A methionine lies on one of the beta strands of the target, a cupin from the Terrabacteria group of bacteria, and side chains from two parts of a small helical binder converge on it. Valines and leucines extend this nonpolar surface, and arginines and glutamates border it.

The target sequence is: MPPRRPHPGIETRRVDGQGMTLVEYRFDPAARFPVHHHPEEQVSVVTGGSVVFHVDGREVELQAGQMVRVAPHVPHGATAGPAGATMLNVLAPRRRGDVVYD

The starting binder, of 79 residues, is: MPSEKTKRLAELFARIALGEGGNPSTEELEDAVEALKQELKKVTREELREFVKIVFEGIDDDEDTIEFLIEVFTRLAKN

A model of the two together, with the target as the first chain:
């Protein structure tokens, strides 16, 4: 399945399911996903490397195995650490549109 | 027919993804993901295949997507 490249240094692969969307992210070192929001609730689980997650104006560093929940419409973004990162986002309900950048 | 392991995986994933049982606290989310990881470690590749086909819509004939999802959940289980 071909990846998408929404931002420099970021590849995503998306699969929709029953009532949710799963997106795998692969970040090059220090790659940044800008702060944005969307109506879907999100659970993000880091599966490799590290990510500094910006959520509602605060920063949370996540290592592999750690996770964060983002409530609907809450502004959030992510910056990969110096070794890059892989991360899974699970979004509910199923994503219907593009995200809204702040 | 999905196995009991496969049904259990789908229930755990739905709890994480859809918030079934209410809005989880951070601790409840961490516990749910850990439970999912432990169950993922107990299943065969064929049971993983069943699981992804139950949870993800319209992929039954899409082998590339099935393989991708199997790898995704395998990686999740290792962390």
């Amino acid at each position: 399945m071909p990846p998408r490249r929404p931002h420099p240094g970021i590849e995503t692969r998306r699969v929709d399911g029953q009532g949710m969307t799963l997106v795998e992210y692969r970040f090059d070192p220090a790659a940044r996903f800008p702060v944005h929001h969307h109506p879907e609730e999100q659970v993000s689980v880091v599966t490799g490397g590290s990510v500094v997650f910006h959520v509602d104006g605060r920063e949370v560093e996540l290592q592999a195995g750690q996770m964060v929940r983002v409530a609907p419409h809450v502004p959030h973004g992510a910056t990969a650490g110096p070794a890059g990162a892989t991360m899974l986002n699970v979004l509910a309900p199923r994503r219907r549109g593009d995200v809204v950048y702040d | 027919m999905p196995s009991e392991k496969t049904k259990r995986l789908a229930e755990l994933f739905a709890r994480i993804a859809l918030g079934e049982g209410g809005n989880p606290s951070t601790e409840e989310l961490e516990d749910a993901v850990e439970a999912l990881k432990q169950e993922l470690k107990k299943v065969t590749r064929e049971e993983l295949r069943e699981f992804v086909k139950i949870v993800f819509e319209g992929i039954d004939d899409d082998e590339d997507t099935i393989e991708f999802l199997i790898e995704v959940f395998t990686r999740l289980a290792k962390n």

All structures and binding effects described here are calculated, and none has been measured.

The methionine is the target's Met20, met by the binder's Phe13 and Ala17 in helix 1 and by Phe56 in the loop after helix 3. Helix 2 rests against the target's Met67 and Arg69, and helix 4 runs from its Val15 to its Thr47. Each round mutates the binder and compares the variant with the reference, the best design up to that point.

Round 1 makes Val55Ala in helix 3, where the valine's backbone hydrogen-bonds to that of the target's Gln18. With this mutation, the reference is predicted to be outperformed as a binder. The alanine only grazes the target's Gln18 and Met20, while the binder's Pro24 and Lys37 gain hydrogen bonds to the target's Arg69 and Gly65. A smaller side chain may let the binder settle differently. The mutation is kept.

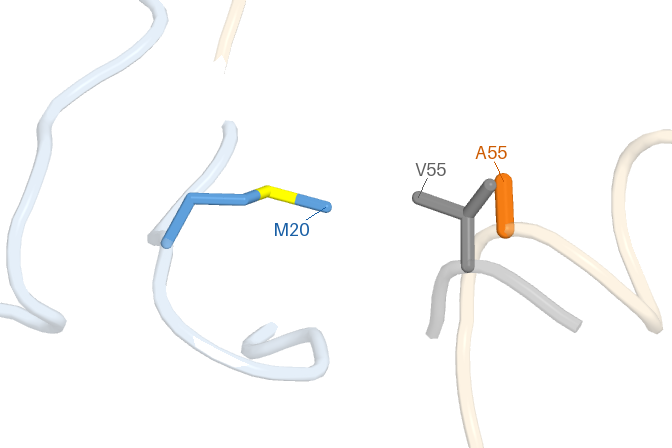
Val55Ala beside the target's Met20, with the old side chain in gray, the new one in orange and target residues in blue. In every panel, a dashed line is a polar contact in that particular model; a bond that most other predictions lack is treated as absent in the text.

Round 2 combines Leu18Val, Leu29Ile and Arg75Tyr. Leu18 lies against the target's Gly19 and Met20, Leu29 against its Arg69, and Arg75 forms a salt bridge with its Glu24, near its Arg26 and Thr47. The variant seems, in the model, to bind far less strongly than the reference. No reliable pose emerges, so the cause is open. Tyrosine cannot preserve the salt bridge, and two new beta-branched residues may strain their helices.

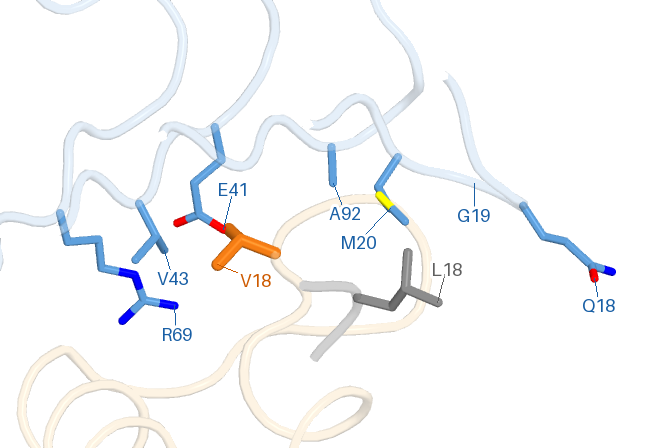
Leu18Val, laid onto the reference pose, near the target's Gly19 and Met20.

Round 3 pairs Leu29Tyr with Asn79Leu. Leu29 touches the target's Arg69, and the terminal Asn79 touches its Thr47 and Ala64, hydrogen-bonding to the Thr47 backbone. When binding is assessed, the variant is predicted to fall short of the reference. The tyrosine gains a hydrogen bond to the target's Glu41, but the leucine cannot replace the asparagine's, and bonds from the binder's Asn23 and Lys37 disappear. The added bulk may disturb neighboring contacts.

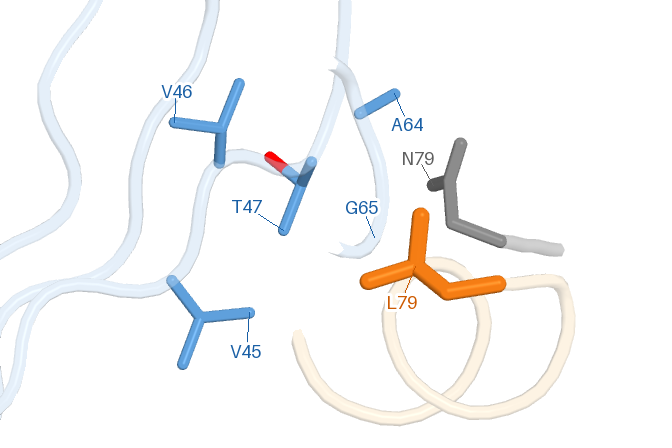
Asn79Leu near the target's Thr47, Ala64 and Gly65.

Round 4 makes Thr65Ile in helix 4, where the threonine rests on the target's Met1 and Val15. The computed effect is a steep drop in affinity. Isoleucine keeps only the Val15 contact, and the binder's Asn23 loses its hydrogen bond to the target's Arg69. These changes hardly explain so large an effect, though the position may need a small or polar side chain.

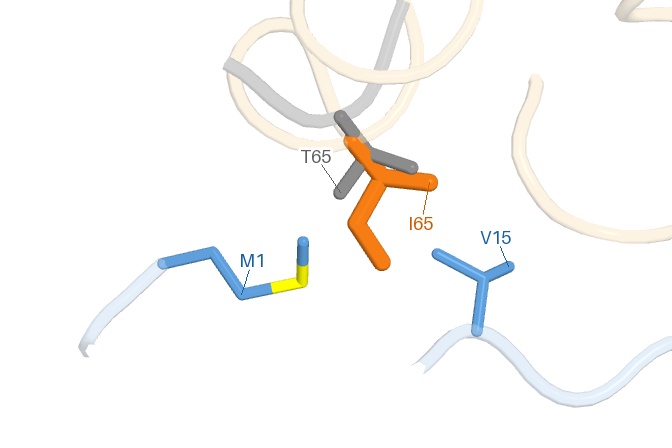
Thr65Ile beside the target's Met1 and Val15.

Round 5 brings Glu20Ile and Pro24Ala. The binder's Glu20, in helix 1, has no steady partner, and Pro24, in the following loop, hydrogen-bonds through its backbone to the target's Arg69. The pair strengthens predicted binding. Alanine preserves that bond, and isoleucine settles against the target's Glu41, Val43, Val90 and Ala92, although the binder's Leu18 loses its contacts. Covering this largely nonpolar patch and removing a negative charge near Glu41 plausibly help, but neither mutation is tested alone. Both are kept.

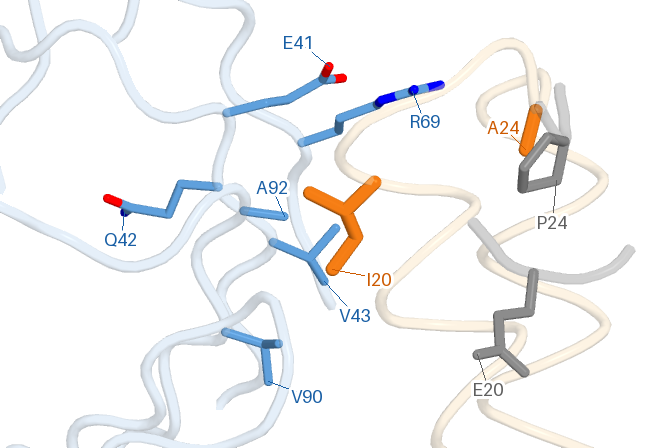
Glu20Ile and Pro24Ala, with the old binder laid onto the new pose, near the target's Glu41, Val43, Arg69, Val90 and Ala92.

Round 6 makes Ala17Val, at a helix 1 position touching the target's Met20. With valine built in, the target is expected to find the binder a tighter partner. Met20 remains the contact, so the two extra methyl groups probably fill space against its flexible, nonpolar side chain. Val17 joins the reference.

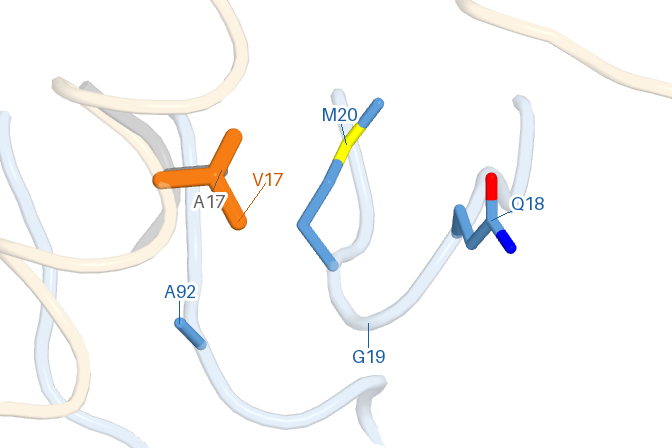
Ala17Val beside the target's Met20 and Ala92.

Round 7 combines Phe56Lys, Glu71Gln and Arg75Phe. Phe56 covers the target's Val15, Gly17, Met20 and Leu22, Glu71 has no steady contact, and Arg75 pairs with the target's Glu24. If these mutations go ahead, the reference is predicted to remain by far the better binder. The variant has no dependable pose. A charge on the nonpolar patch and the loss of the salt bridge could each be responsible.

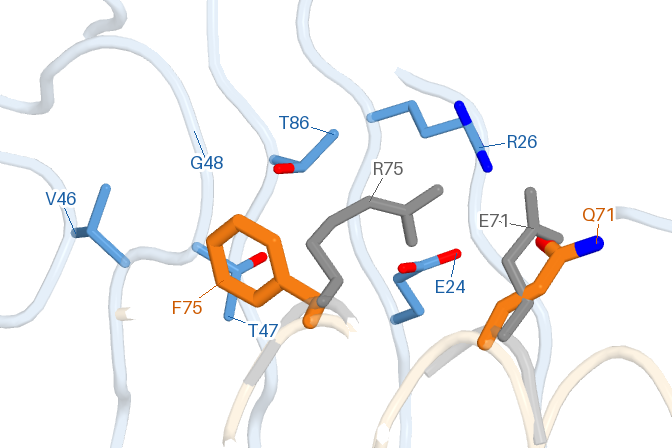
Arg75Phe and Glu71Gln, laid onto the reference pose, near the target's Glu24, Arg26 and Thr47.

Round 8 tries Leu29Met, next to the target's Arg69, with Asn79Tyr, which replaces the residue hydrogen-bonded to the target's Thr47 backbone. The modelled variant appears to bind less strongly than the reference. Methionine keeps the Arg69 contact, while tyrosine lies over the target's Thr47, Ala64 and Gly65 without the hydrogen bond. As in round 3, a large terminal residue may fit poorly, but position 29 also changes both times.

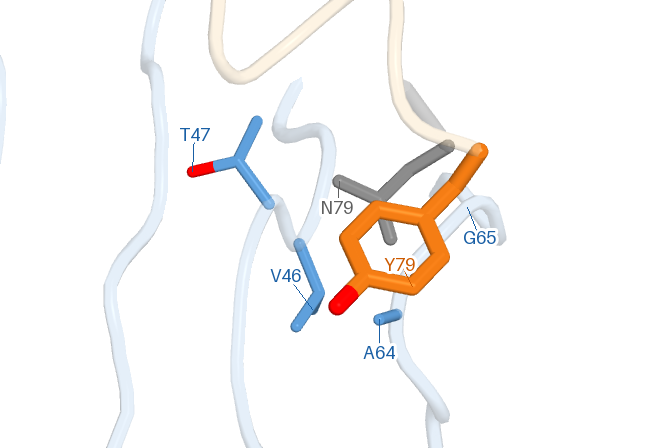
Asn79Tyr near the target's Thr47, Ala64 and Gly65.

Round 9 makes Lys37Tyr, Val72Ile and Arg75Lys. Lys37 hydrogen-bonds to the target's Gly65 backbone, Val72 touches its Leu22, Glu24 and Leu88, and Arg75 bridges to its Glu24. Assessed by computation, the variant binds less well than the reference. Tyrosine keeps the hydrogen bond, but isoleucine loses Leu22, and lysine touches Thr47 without forming the salt bridge. Positive charge alone may not replace arginine's reach, though the three effects cannot be separated.

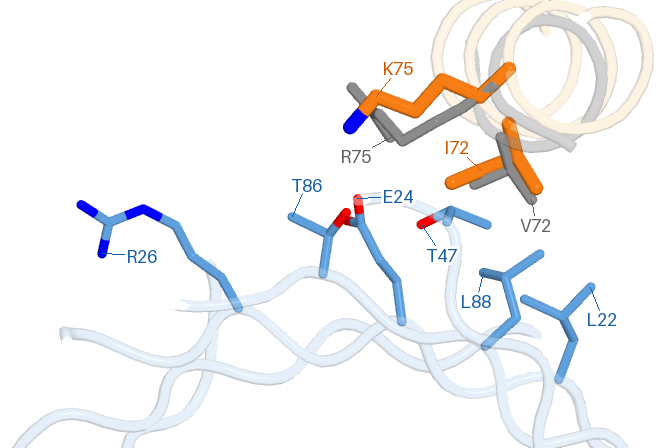
Val72Ile and Arg75Lys near the target's Leu22, Glu24, Thr47 and Leu88.

Round 10 makes Glu57Asp, at a loop position that only brushes the target's Gln18. The mutation leaves predicted affinity about where it was. Aspartate touches Gln18 and hydrogen-bonds to it, but such a bond probably gains little over bonds to water. The reference keeps Glu57.

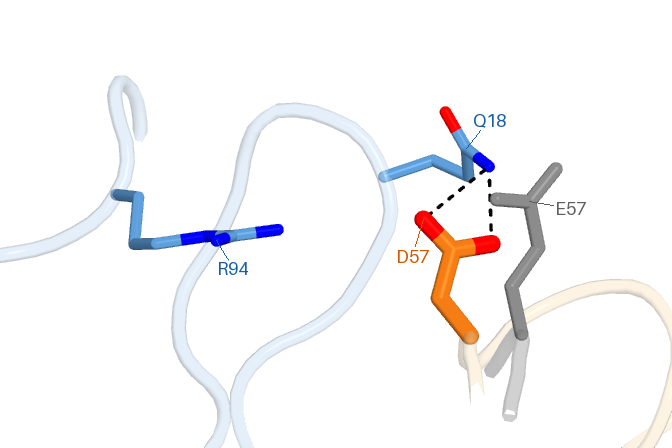
Glu57Asp near the target's Gln18 and Arg94.

Round 11 makes Val72Ala, shortening a side chain that meets the target's Leu22, Glu24 and Leu88. Computed binding is essentially unchanged. Alanine scarcely reaches Glu24 and Leu88, while the binder's Leu76 picks up the target's Thr47. Either the valine contributes little or its neighbors compensate. The reference stands.

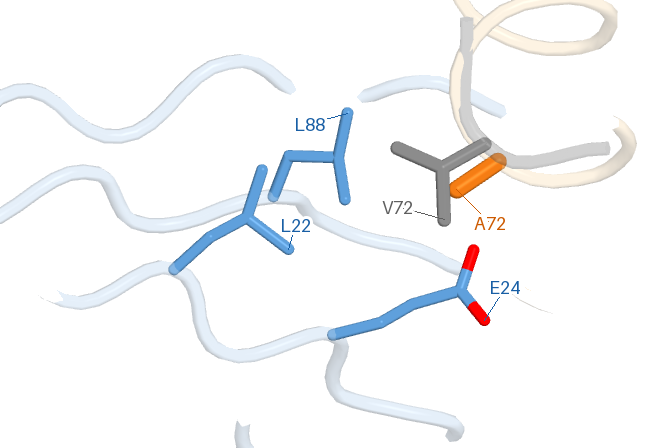
Val72Ala beside the target's Leu22, Glu24 and Leu88.

Round 12 combines Glu30Gln, Leu69Met and Glu71Asn. Glu30 lies against the target's Met67, Leu69 against its Val15 and Leu22, and Glu71 has no lasting partner. With these mutations, the target is predicted to find the binder a looser partner. The new residues keep the old contacts, and the binder's Val72 slips off the target's Leu22. That explains little, although asparagine's low helix propensity may contribute.

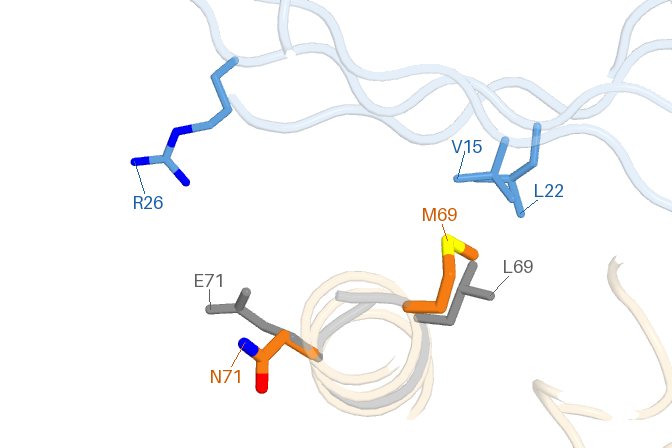
Leu69Met and Glu71Asn near the target's Val15, Leu22 and Arg26.

Round 13 makes Leu29Val in helix 2, where the leucine leans on the target's Arg69. With this change, the reference is expected to be roughly matched. Valine touches the target's Val43 instead, and the backbone of the binder's Ser25 gains a hydrogen bond to Arg69. One contact apparently substitutes for another, and Leu29 stays.

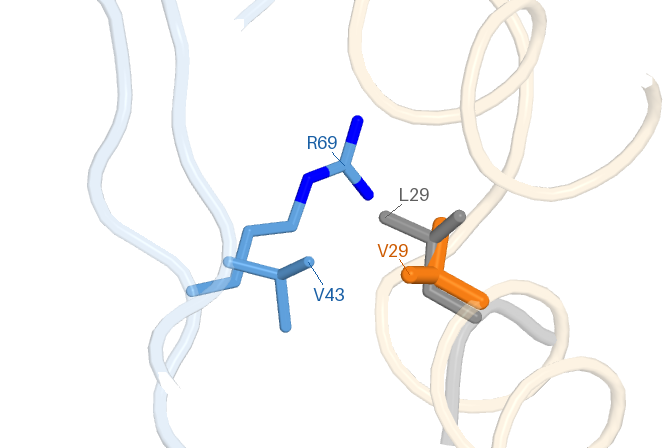
Leu29Val near the target's Val43 and Arg69.

Round 14 makes Leu69Asp, at the helix 4 position facing the target's Val15 and Leu22. In the calculation, the variant seems to bind much less strongly than the reference. The pose shifts: aspartate forms a salt bridge with the target's Arg13 but lies close to the like charge of its Glu24, and the binder's Phe13 leaves the target's Met20. The new ion pair probably cannot repay the lost nonpolar packing.

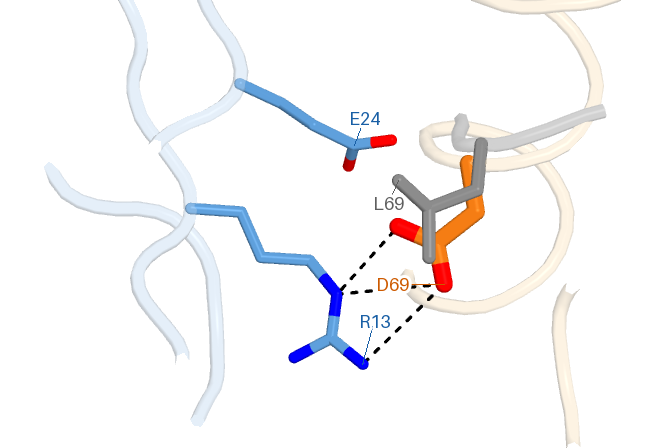
Leu69Asp, with the old binder laid onto the new pose, near the target's Arg13 and Glu24.

Round 15 makes Val33Ile, Glu50Gln and Asn79Thr. Val33 touches the target's Met67, Glu50 has no steady contact, and Asn79 hydrogen-bonds to the target's Thr47 backbone. On assessment, the variant is predicted to bind more strongly than the reference. Isoleucine skims the target's Val43, Val45 and Met67, and glutamine still has no partner. Threonine lies on the target's Thr47, Ala64 and Gly65 without the hydrogen bond, just as leucine and tyrosine did, so the contacts do not explain the gain. All three mutations are carried forward.

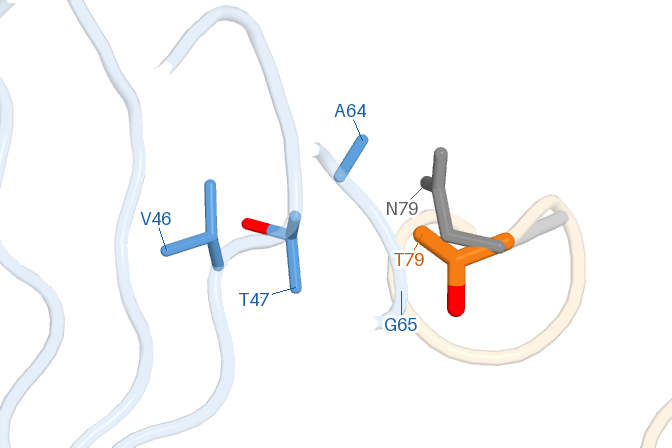
Asn79Thr near the target's Thr47, Ala64 and Gly65.

Round 16 combines Ile20Met, Ala24Gln and Lys37Tyr. Ile20 covers the target's Glu41, Val43, Val90 and Ala92, the Ala24 backbone bonds to its Arg69, and Lys37 bonds to its Gly65. Together the mutations sharply lower predicted affinity. The new methionine spreads to the target's Gln42 and Leu91, glutamine keeps the backbone bond, and tyrosine loses the bond to Gly65. That loss, or the cost of immobilizing a flexible methionine, may outweigh the wider contact.

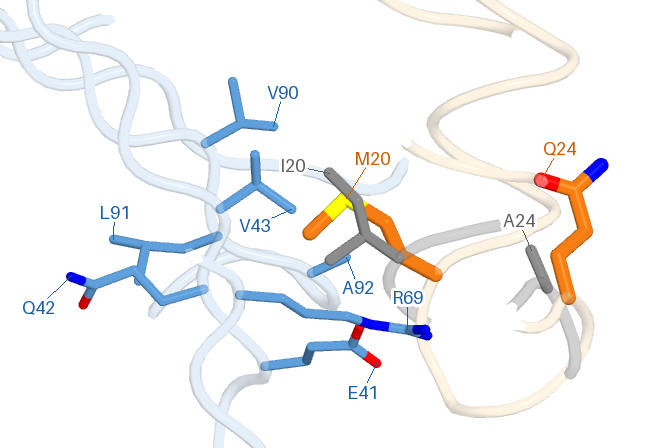
Ile20Met and Ala24Gln near the target's Glu41, Val43, Arg69, Val90 and Ala92.

Round 17 makes Ile54Met, Glu57Thr and Phe68Leu. The first two positions only graze the target's Gln18, whereas Phe68 spans its Met1, Arg13, Val15 and Glu24. The set weakens modelled binding. Leucine reaches only Arg13, methionine has no steady contact, threonine still grazes Gln18, and the binder's Ala55 loses a backbone bond to Gln18 that the reference has. Losing the broad aromatic ring is a likely cause, though it is not isolated.

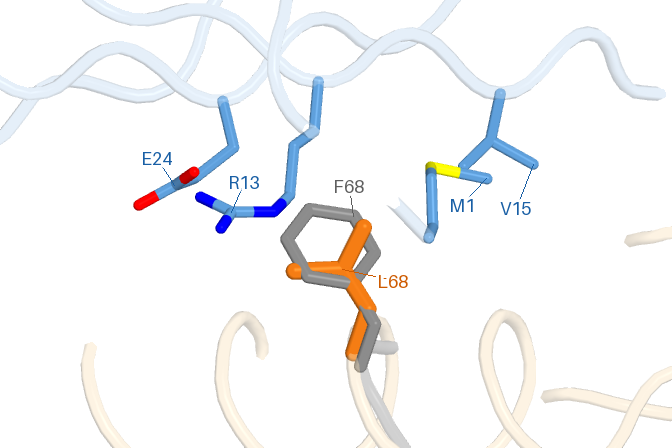
Phe68Leu near the target's Met1, Arg13, Val15 and Glu24.

The best design is that of round 15, carrying Ala17Val, Glu20Ile, Pro24Ala, Val33Ile, Glu50Gln, Val55Ala and Asn79Thr. Its interface is modelled with confidence, and it is predicted to bind far better than the starting design.

Its sequence is: MPSEKTKRLAELFARIVLGIGGNASTEELEDAIEALKQELKKVTREELRQFVKIAFEGIDDDEDTIEFLIEVFTRLAKT

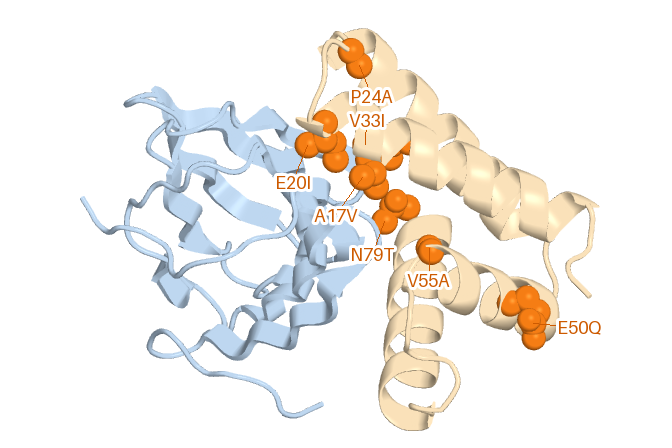
The final complex, with the target in pale blue, the binder in pale orange and side chains that differ from the start as orange spheres.

The predictions favor a binder that covers the target's nonpolar strands with closely fitted side chains. The binder's Phe13, Val17 and Phe56 gather around the target's Met20, Ile20 covers its Val43, Val90 and Ala92, and Phe56, Phe68, Leu69 and Phe73 share the surface around its Val15 and Leu22. Single mutations support valine at binder position 17, alanine at 55, threonine over isoleucine at 65 and leucine over aspartate at 69. Combined mutations suggest, less firmly, isoleucine at 20, phenylalanine at 56 and 68, and a small residue at 79.

At the rim, the favored design pairs Arg75 with the target's Glu24, bonds Lys37 to its Gly65 backbone and offers backbone hydrogen bonds to its Arg69 and Gln18. Binder positions 29, 57 and 72 each tolerate a shorter side chain. The predictions discourage placing charge against the nonpolar patch, enlarging position 65 and, more tentatively, replacing Arg75 or Lys37. An added hydrogen bond or salt bridge is not in itself a sign of tighter predicted binding.